Side-chain replacements in a nanobody designed against a bacterial STAS domain protein

The starting design lay across a largely helical face of its target, a bacterial STAS domain-containing protein, using all three complementarity-determining regions (CDRs) and one framework residue. The structures and binding effects described here were all calculated, and none was measured. Residues are numbered sequentially along each chain, without an antibody numbering scheme.

Target: MSDQIKIHNHQTYSIIELNGRFLPGGDPDVSDLIRDHIREQADLGVKGIVLDLRNVDFFASNAIGALMSGYNLLMDKGAKLILWRPKSYLRDSLRLVRVDKLLSIVDDIDEAMDMMGLPPVNE

Starting nanobody: QVQLVESGGGLVQPGGSLRLSCAASRSIGDDILVGWYRQAPGKERESVASHFDFGAPDYADSVKGRFTISRDNAKNTVYLQMNSLKPEDTAVYYCTTIDVDLQEKSWGQGTQVTVSS

Folding the sequences together gives this model.
């Protein structure tokens, strides 16, 4: 585990914090790491996974593919995949490949909580 | 609504190969996630392979290196090339798609693959 990917499990949901540049060609490839972390959290039976994208500077196409694989896995389990606070570049990239309608994008964590059917974090 | 029809299943000896095809009733485009699932007798249905066109395919650990998912968007067809088949690959194989506009998974009726001596 590197500082690039950090996991915060809250029993009913998990936050996966992604940081920096997600480039192809590593060993393991960062897209495989993203898929594996989503799978591990989904296997805990959470109602959803929130990807914290505040500090993502670059997502290669294979990283976007990992998000789609994660979405498919969570859909099979009846759980939500929610993208939280992506920078405008990543938001524009998702729109260009037309998956922004499928992947839920929020700026407010309480909106993510509502989508998962959970009480707000901010009281 | 997309309709999916699988073909190419059959009986094959261990170590053999099969290529499954899945014909879609309309364009499956570059923005559709495609996949294959299988269900063995007495087991739950499991994901085998999936692919979003802008990423690398994702495979179940049990089939990595032996199976390859691909698509031909001009023919509206998804493929699963299955090599080095084992008896434990015996199952009904189902093609799936997720269209971004529909936000629902569509399923074919399935094709039987039997790997036996």
């Amino acid at each position: 585990m590197s500082d690039q990917i950090k996991i915060h499990n809250h029993q009913t949901y998990s936050i996966i914090e992604l940081n920096g540049r997600f480039l192809p060609g590593g060993d393991p490839d960062v897209s495989d790491l993203i898929r594996d972390h989503i799978r591990e959290q989904a296997d805990l039976g959470v109602k959803g996974i929130v990807l914290d994208l505040r500090n993502v500077d670059f997502f290669a196409s294979n990283a976007i593919g990992a998000l789609m694989s994660g979405y498919n896995l969570l859909m099979d389990k009846g759980a939500k995949l929610i993208l939280w606070r992506p920078k405008s570049y990543l938001r524009d990239s998702l729109r260009l490949v037309r998956v922004d309608k499928l992947l839920s994008i929020v700026d407010d964590i309480d909106e993510a909580m509502d989508m998962m059917g959970l009480p707000p974090v901010n009281e | 609504q997309v309709q999916l029809v699988e073909s190419g299943g059959g009986l094959v000896q261990p170590g053999g190969s099969l290529r499954l095809s899945c014909a879609a009733s309309r364009s499956i485009g570059d923005d559709i996630l495609v996949g294959w699932y299988r269900q063995a007798p007495g087991k739950e249905r499991e994901s085998v392979a999936s692919h979003f066109d802008f990423g690398a395919p994702d495979y179940a650990d049990s089939v990595k290196g032996r199976f390859t998912i691909s698509r031909d968007n001009a023919k509206n067809t998804v493929y699963l090339q299955m090599n080095s088949l084992k008896p434990e690959d015996t199952a009904v194989y189902y093609c799936t798609t997720i269209d971004v506009d529909l936000q629902e998974k569509s399923w074919g009726q399935g094709t039987q693959v039997t790997v036996s001596s």

The binder's Leu33 rested on target Met68 and Asn72, its Phe52 on Met68 and Val99, its Phe54 on Val97, its Ile98 on Tyr71 and its Val100 on Leu102. Binder Asp31, Asp58 and Lys105 formed salt bridges with target Arg98, Arg35 and Asp76, respectively. Hydrogen bonds ran from binder Tyr37 to target Asp76, from Lys105 to target Asn72, and from Gln103 to the backbone of target Lys101.

Each candidate was made from, and compared with, the best design so far, called the incumbent. All replacements were in the binder.

1. With alanine in place of Phe54, tyrosine in place of Asp101 and glycine in place of Glu104, predicted affinity fell sharply. No reliable complex emerged. Of the three original residues, only Phe54 had made substantial contact, and a methyl group may have been too small to cover target Val97.

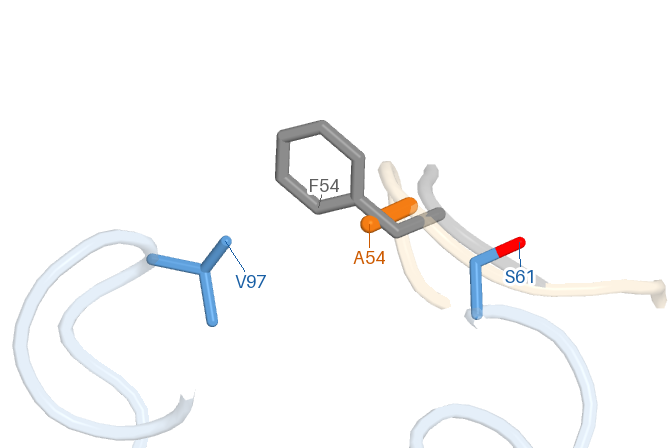
Alanine in place of Phe54 near target Ser61 and Val97, with the old side chain gray, the new one orange and target residues blue. Throughout, dashed lines are the polar contacts of just the one model drawn; the text goes by what most predictions agree on, which may be fewer bonds.

2. Threonine in place of both Ala56 and Ile98 left predicted affinity about level, and the incumbent stayed. Thr56 brushed target Asn62, while Thr98 gave up target Tyr71 and only grazed Met75 and Leu102. The binder's Asp31 and Lys105 salt bridges disappeared, perhaps offset by new contacts of its Ile32 and Asp53 with target Arg98.

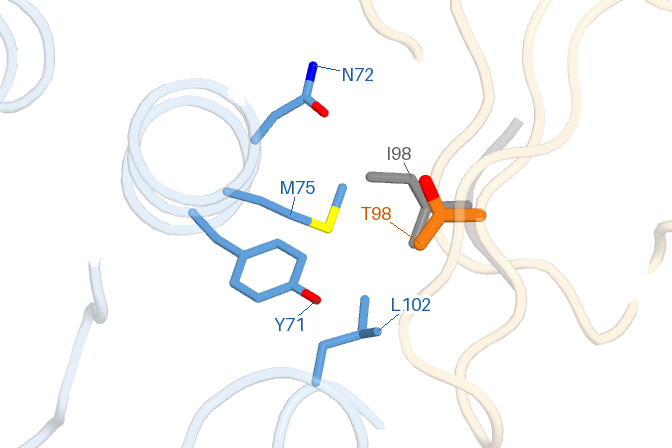
Threonine in place of Ile98, with target Tyr71, Asn72, Met75 and Leu102.

3. Asparagine in place of Asp31, leucine in place of Phe52 and glutamine in place of Lys105 were predicted to weaken binding greatly. The model could not place this candidate with confidence. It lacked the charges that had paired with target Arg98 and Asp76, as well as the ring that had covered Met68 and Val99.

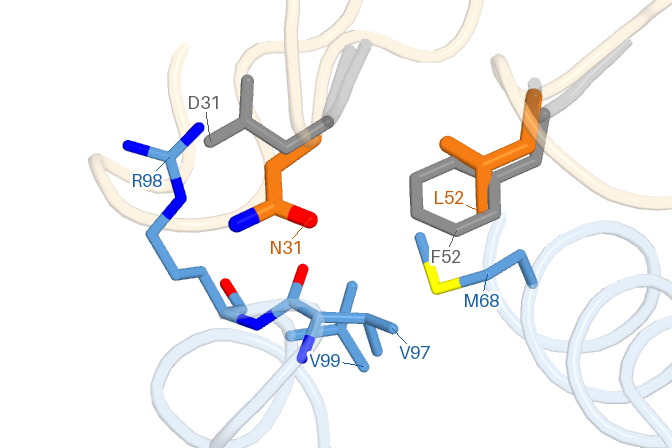
Leucine in place of Phe52 and asparagine in place of Asp31, overlaid on the incumbent's pose near target Met68, Arg98 and Val99.

4. A candidate with arginine in place of Gly55, valine in place of Ile98 and serine in place of Asp101 was far less likely to bind, by the model. Its position was uncertain. Gly55 had lain close to target Ser61 and Gly65, where arginine might fit poorly, and valine offered less reach toward target Tyr71.

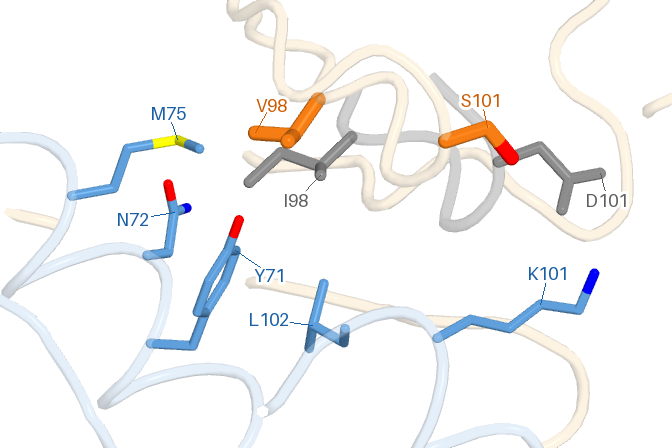
Valine in place of Ile98 and serine in place of Asp101, with target Tyr71, Met75 and Lys101.

5. Arginine in place of Leu33, glutamate in place of Asp58 and aspartate in place of Glu104 were expected to reduce affinity severely. No dependable pose was found. Both acidic replacements kept their charge, but arginine introduced one where leucine had packed against target Met68 and Asn72, a plausible liability.

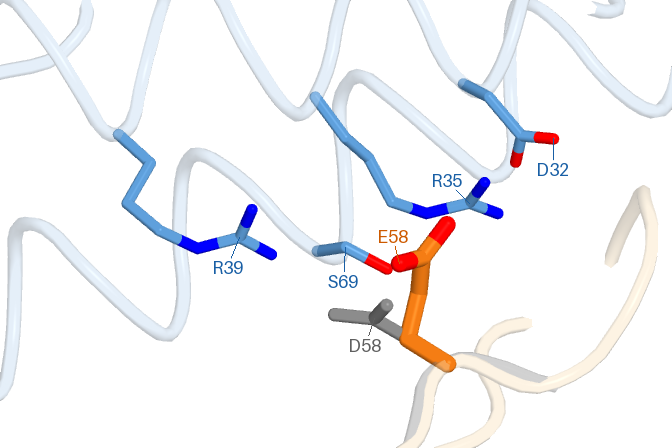
Glutamate in place of Asp58, superimposed on the incumbent's pose beside target Arg35 and Ser69.

6. Given arginine in place of Gly55 and serine in place of Lys105, the nanobody was expected to be a much weaker binder. It found no settled position. Serine had neither the length nor the charge with which lysine had engaged target Asn72 and Asp76, although Arg55 could also have been responsible.

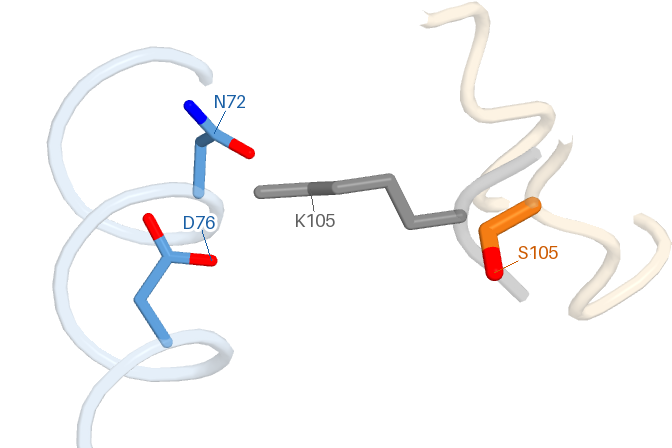
Serine in place of Lys105, laid over the incumbent's pose with target Asn72 and Asp76.

7. Serine in place of Ile98 and glycine in place of Lys105 brought a steep fall in predicted affinity. The complex was again ill defined. Together they stripped CDR3 of the side chains that had packed on target Tyr71 and paired with Asp76.

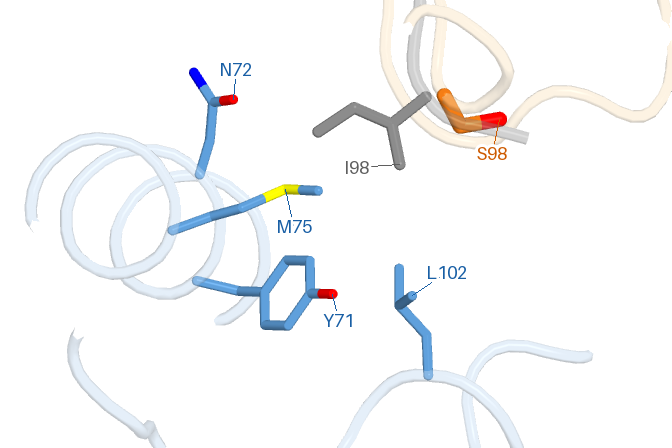
Serine in place of Ile98, overlaid on the incumbent's pose near target Tyr71 and Met75.

8. With isoleucine in place of Asp31 and glycine in place of Leu33, predicted affinity hardly moved, and the incumbent was retained. Neither new residue kept steady contact with the target. The pose shifted, and binder Phe52 left target Val99 for Asn72, possibly covering for the missing leucine. The two original CDR1 contacts thus appeared dispensable.

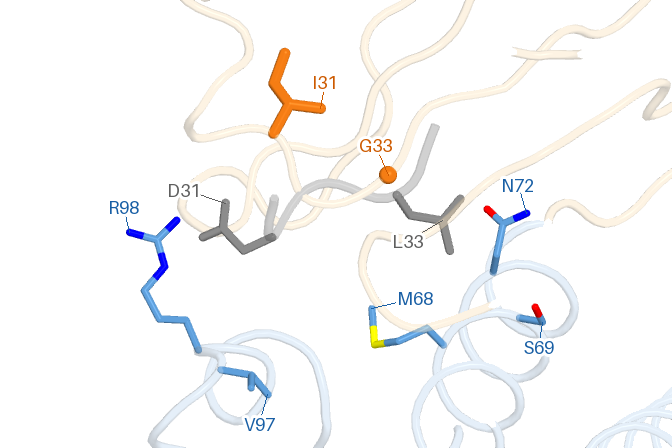
Glycine in place of Leu33 and isoleucine in place of Asp31, with target Met68, Asn72 and Arg98.

9. Serine in place of Leu33, leucine in place of Phe52 and asparagine in place of Ile98 were predicted to weaken binding markedly. No trustworthy pose resulted. Three hydrophobic contacts were altered at once, and unlike candidate 8, this one had no ring at position 52 to compensate near target Met68 and Asn72.

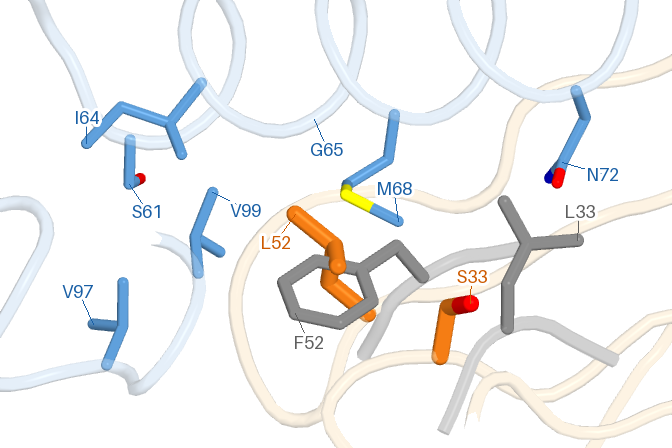
Leucine in place of Phe52 and serine in place of Leu33, with target Met68, Asn72 and Val99.

10. Asparagine in place of Asp31, tryptophan in place of Gly55 and threonine in place of Asp58 made the nanobody much less likely to bind, by the model. Its placement remained unresolved. The charges facing target Arg98 and Arg35 were gone, and the bulky indole may have crowded the helix at target Ser61 and Gly65.

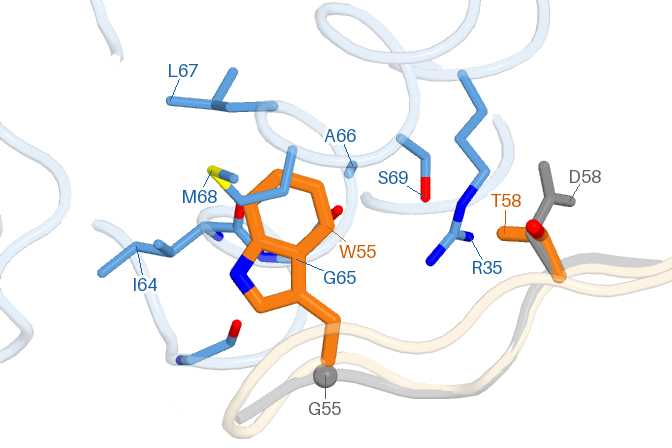
Tryptophan in place of Gly55 and threonine in place of Asp58, set on the incumbent's pose near target Arg35, Ser61 and Gly65.

11. For glutamine in place of Gly55, serine in place of Ile98 and aspartate in place of Gln103, the expected loss of affinity was large. The model settled on no clear arrangement. Serine could hardly reproduce isoleucine's packing on target Tyr71, and aspartate could not donate a side-chain hydrogen bond to the backbone of target Lys101.

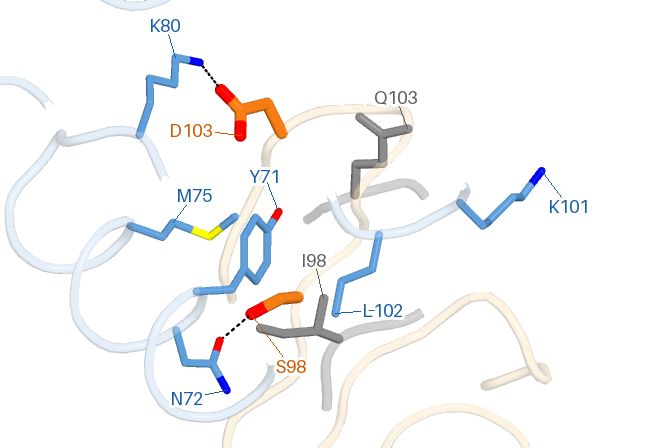
Serine in place of Ile98 and aspartate in place of Gln103, with target Tyr71, Lys101 and Leu102.

12. Tyrosine in place of Phe52, aspartate in place of Gly55 and lysine in place of Gln103 were predicted to leave binding much as it was, so the incumbent stood. Tyr52 held target Met68 but lost Val99, and Lys103 traded the backbone hydrogen bond for packing on target Leu102. Asp55 lightly touched target Ser61, Asn62 and Gly65, suggesting that a short side chain could fit there.

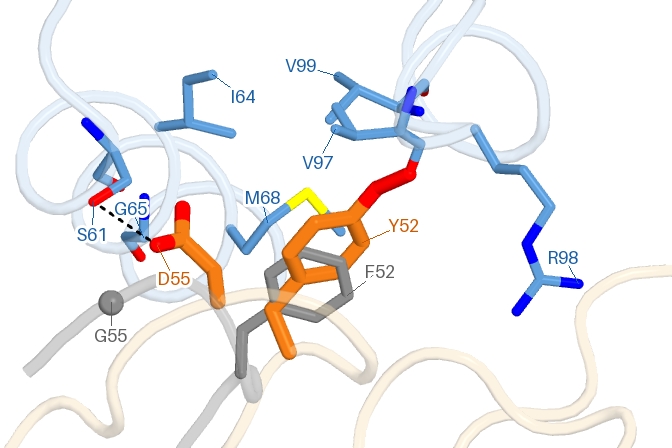
Tyrosine in place of Phe52 and aspartate in place of Gly55, with target Ser61, Gly65, Met68 and Val99.

13. With alanine in place of Ser50 and tyrosine in place of Ile98, the candidate was expected to be a far weaker binder. It could not be positioned reliably. Ser50 had only skimmed target Asn72, so suspicion fell more on the large ring introduced beside target Tyr71.

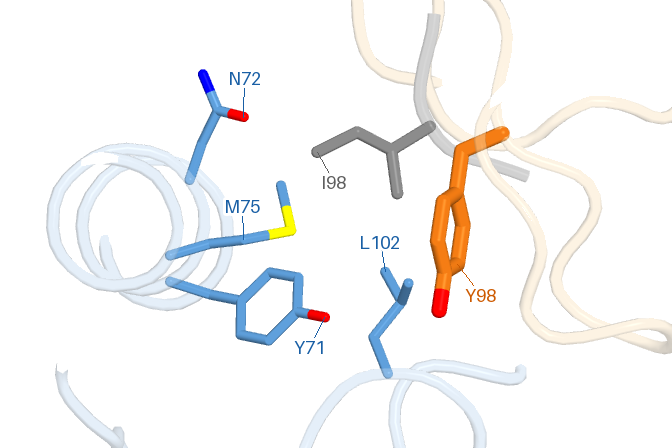
Tyrosine in place of Ile98, with target Tyr71, Asn72 and Met75.

14. With valine in place of Phe54 and asparagine in place of Asp58, predicted affinity rose, and this candidate became the incumbent. Valine still packed on target Val97. Asn58 gave up the salt bridge but hydrogen-bonded to target Arg35 and Ser69 and packed against Gly65 and Ser69. Binder Ala56 gained a backbone-to-backbone hydrogen bond with target Ser61, while Phe52 moved from target Val99 to Arg98. The smaller residue at 54 may have let CDR2 settle closer, but neither replacement was tried alone.

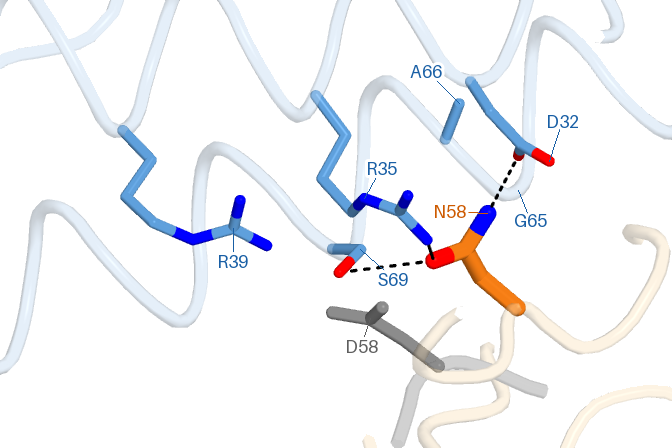
Asparagine in place of Asp58, with target Arg35, Gly65 and Ser69.

15. Phenylalanine in place of Asp53 and valine in place of Ile98 were expected to reduce affinity, and were not kept. Phe53 packed on target Val97, at the cost of the salt bridge Asp53 made with target Arg98 in the incumbent. Ile98 had spanned target Tyr71, Asn72 and Met75, whereas valine reached only Met75. Binder Lys105 also lost a hydrogen bond to the backbone of target Asn72.

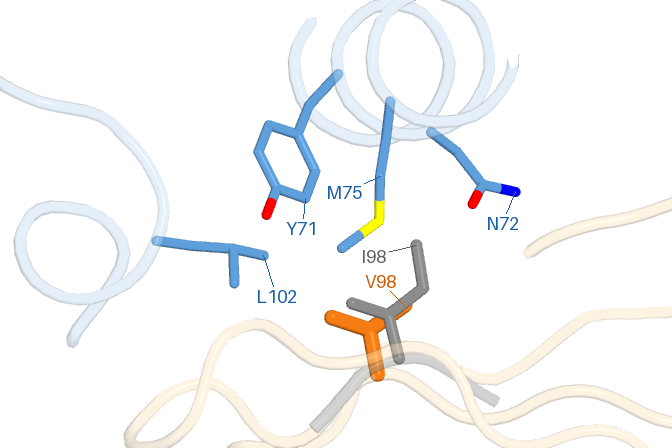
Valine in place of Ile98, with target Tyr71, Asn72 and Met75.

16. Valine in place of Leu33, asparagine in place of Asp53 and aspartate in place of Val54 sent predicted affinity far below the incumbent's. No convincing complex formed. Leu33 had been resting on target Tyr71 and Asn72, but the likelier costs were the lost charge opposite target Arg98 and a carboxylate set against nonpolar Val97.

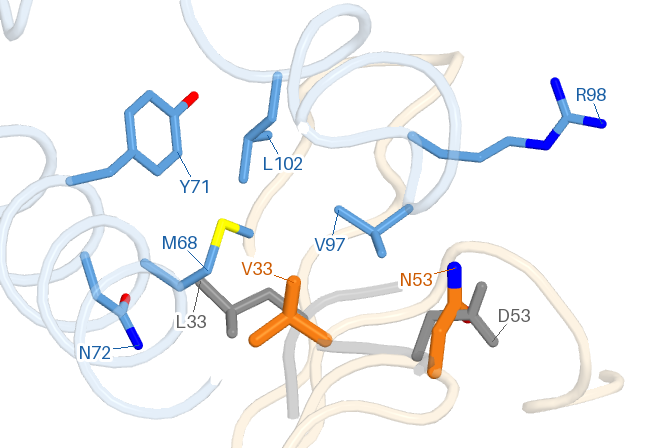
Valine in place of Leu33 and asparagine in place of Asp53, with target Tyr71, Asn72 and Arg98.

17. Glutamate in place of Gly29, phenylalanine in place of Leu33 and glutamate in place of Asp99 were predicted to strengthen binding, and all were carried into a new incumbent. Glu29 just reached target Arg98, Phe33 packed on target Asn72, and Glu99 made no lasting contact. The pose shifted, bringing binder Ile32 onto target Arg98, Val99 and Leu102. That packing may have outweighed the loss of the binder's Asp31 salt bridge and Ala56 hydrogen bond, though no single replacement could be credited.

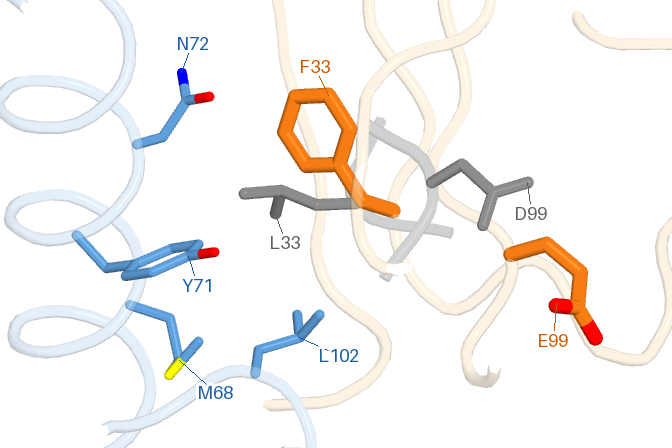
Phenylalanine in place of Leu33 and glutamate in place of Asp99, with target Met68, Tyr71, Asn72 and Leu102.

18. A candidate with valine in place of Asp30, leucine in place of Phe33 and aspartate in place of Gln103 was far less likely to bind, by the model. Val30 forfeited a salt bridge with target Arg98, although Leu33 still met target Asn72. Asp103 hydrogen-bonded to target Tyr71, abandoning glutamine's hold on Lys101 and Leu102. As the pose shifted, binder Phe52 slid from target Tyr71, Asn72 and Leu102 to Ile64 and Val99.

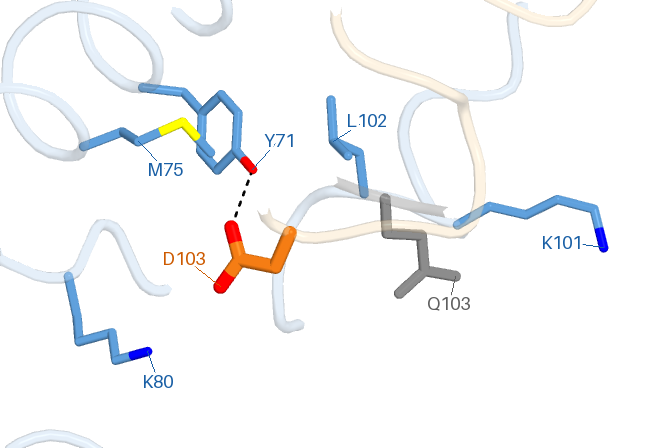
Aspartate in place of Gln103, with target Tyr71, Lys101 and Leu102.

19. Arginine in place of Ile98 and proline in place of Glu104 were expected to reduce affinity drastically. The model offered no firm pose. Arginine put a charge where isoleucine had packed on target Met75, and proline may have distorted the backbone between binder Gln103 and Lys105, both of which bonded to the target.

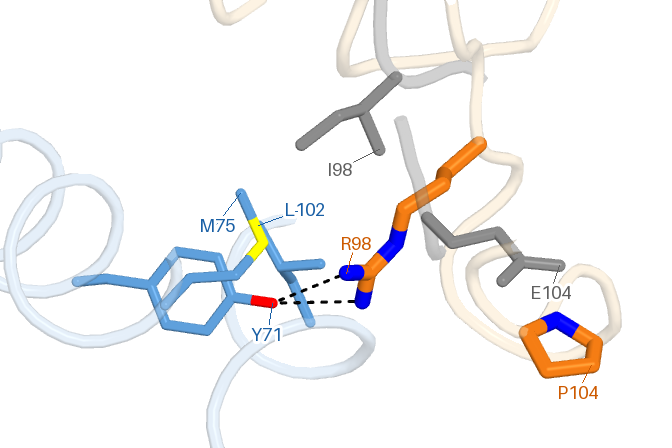
Arginine in place of Ile98 and proline in place of Glu104, with target Tyr71, Met75 and Leu102.

Candidate 17 was the best overall, with a confidently modelled interface, and was expected to be a much stronger binder than the start. It carried Glu29, Phe33, Val54, Asn58 and Glu99.

Final nanobody: QVQLVESGGGLVQPGGSLRLSCAASRSIEDDIFVGWYRQAPGKERESVASHFDVGAPNYADSVKGRFTISRDNAKNTVYLQMNSLKPEDTAVYYCTTIEVDLQEKSWGQGTQVTVSS

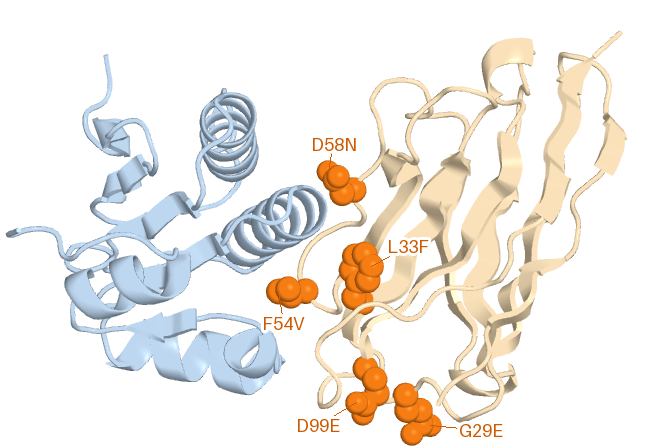
The whole final complex, with the target pale blue, the binder pale orange and side chains that differ from the start as orange spheres.

Against this target, the predictions favored a hydrophobic core edged with complementary charges. The binder's aromatic Phe52 covered target Met68, Tyr71, Asn72 and Leu102, supported by Phe33 on Asn72 and Ile32 on Arg98, Val99 and Leu102. A compact nonpolar residue at binder position 54 suited target Ser61, Ile64 and Val97, and isoleucine at 98 suited target Met75. Acidic residues at binder positions 30 and 53 paired with target Arg98, and another at 101 with target Lys101. Binder Tyr37 and Lys105 held target Asn72 and Asp76, while Gln103 bonded to the backbone of target Lys101. Position 58 needed no charge, and its contacts were no longer prominent in the final pose.

The predictions disfavored candidates with long or bulky residues at binder position 55, leucine at 52, alanine or aspartate at 54, aspartate at 103, or any replacement of Asp53 or Lys105. At position 98, only threonine appeared in a candidate that matched its incumbent. Because every candidate combined replacements, these preferences remained inferences from recurring patterns.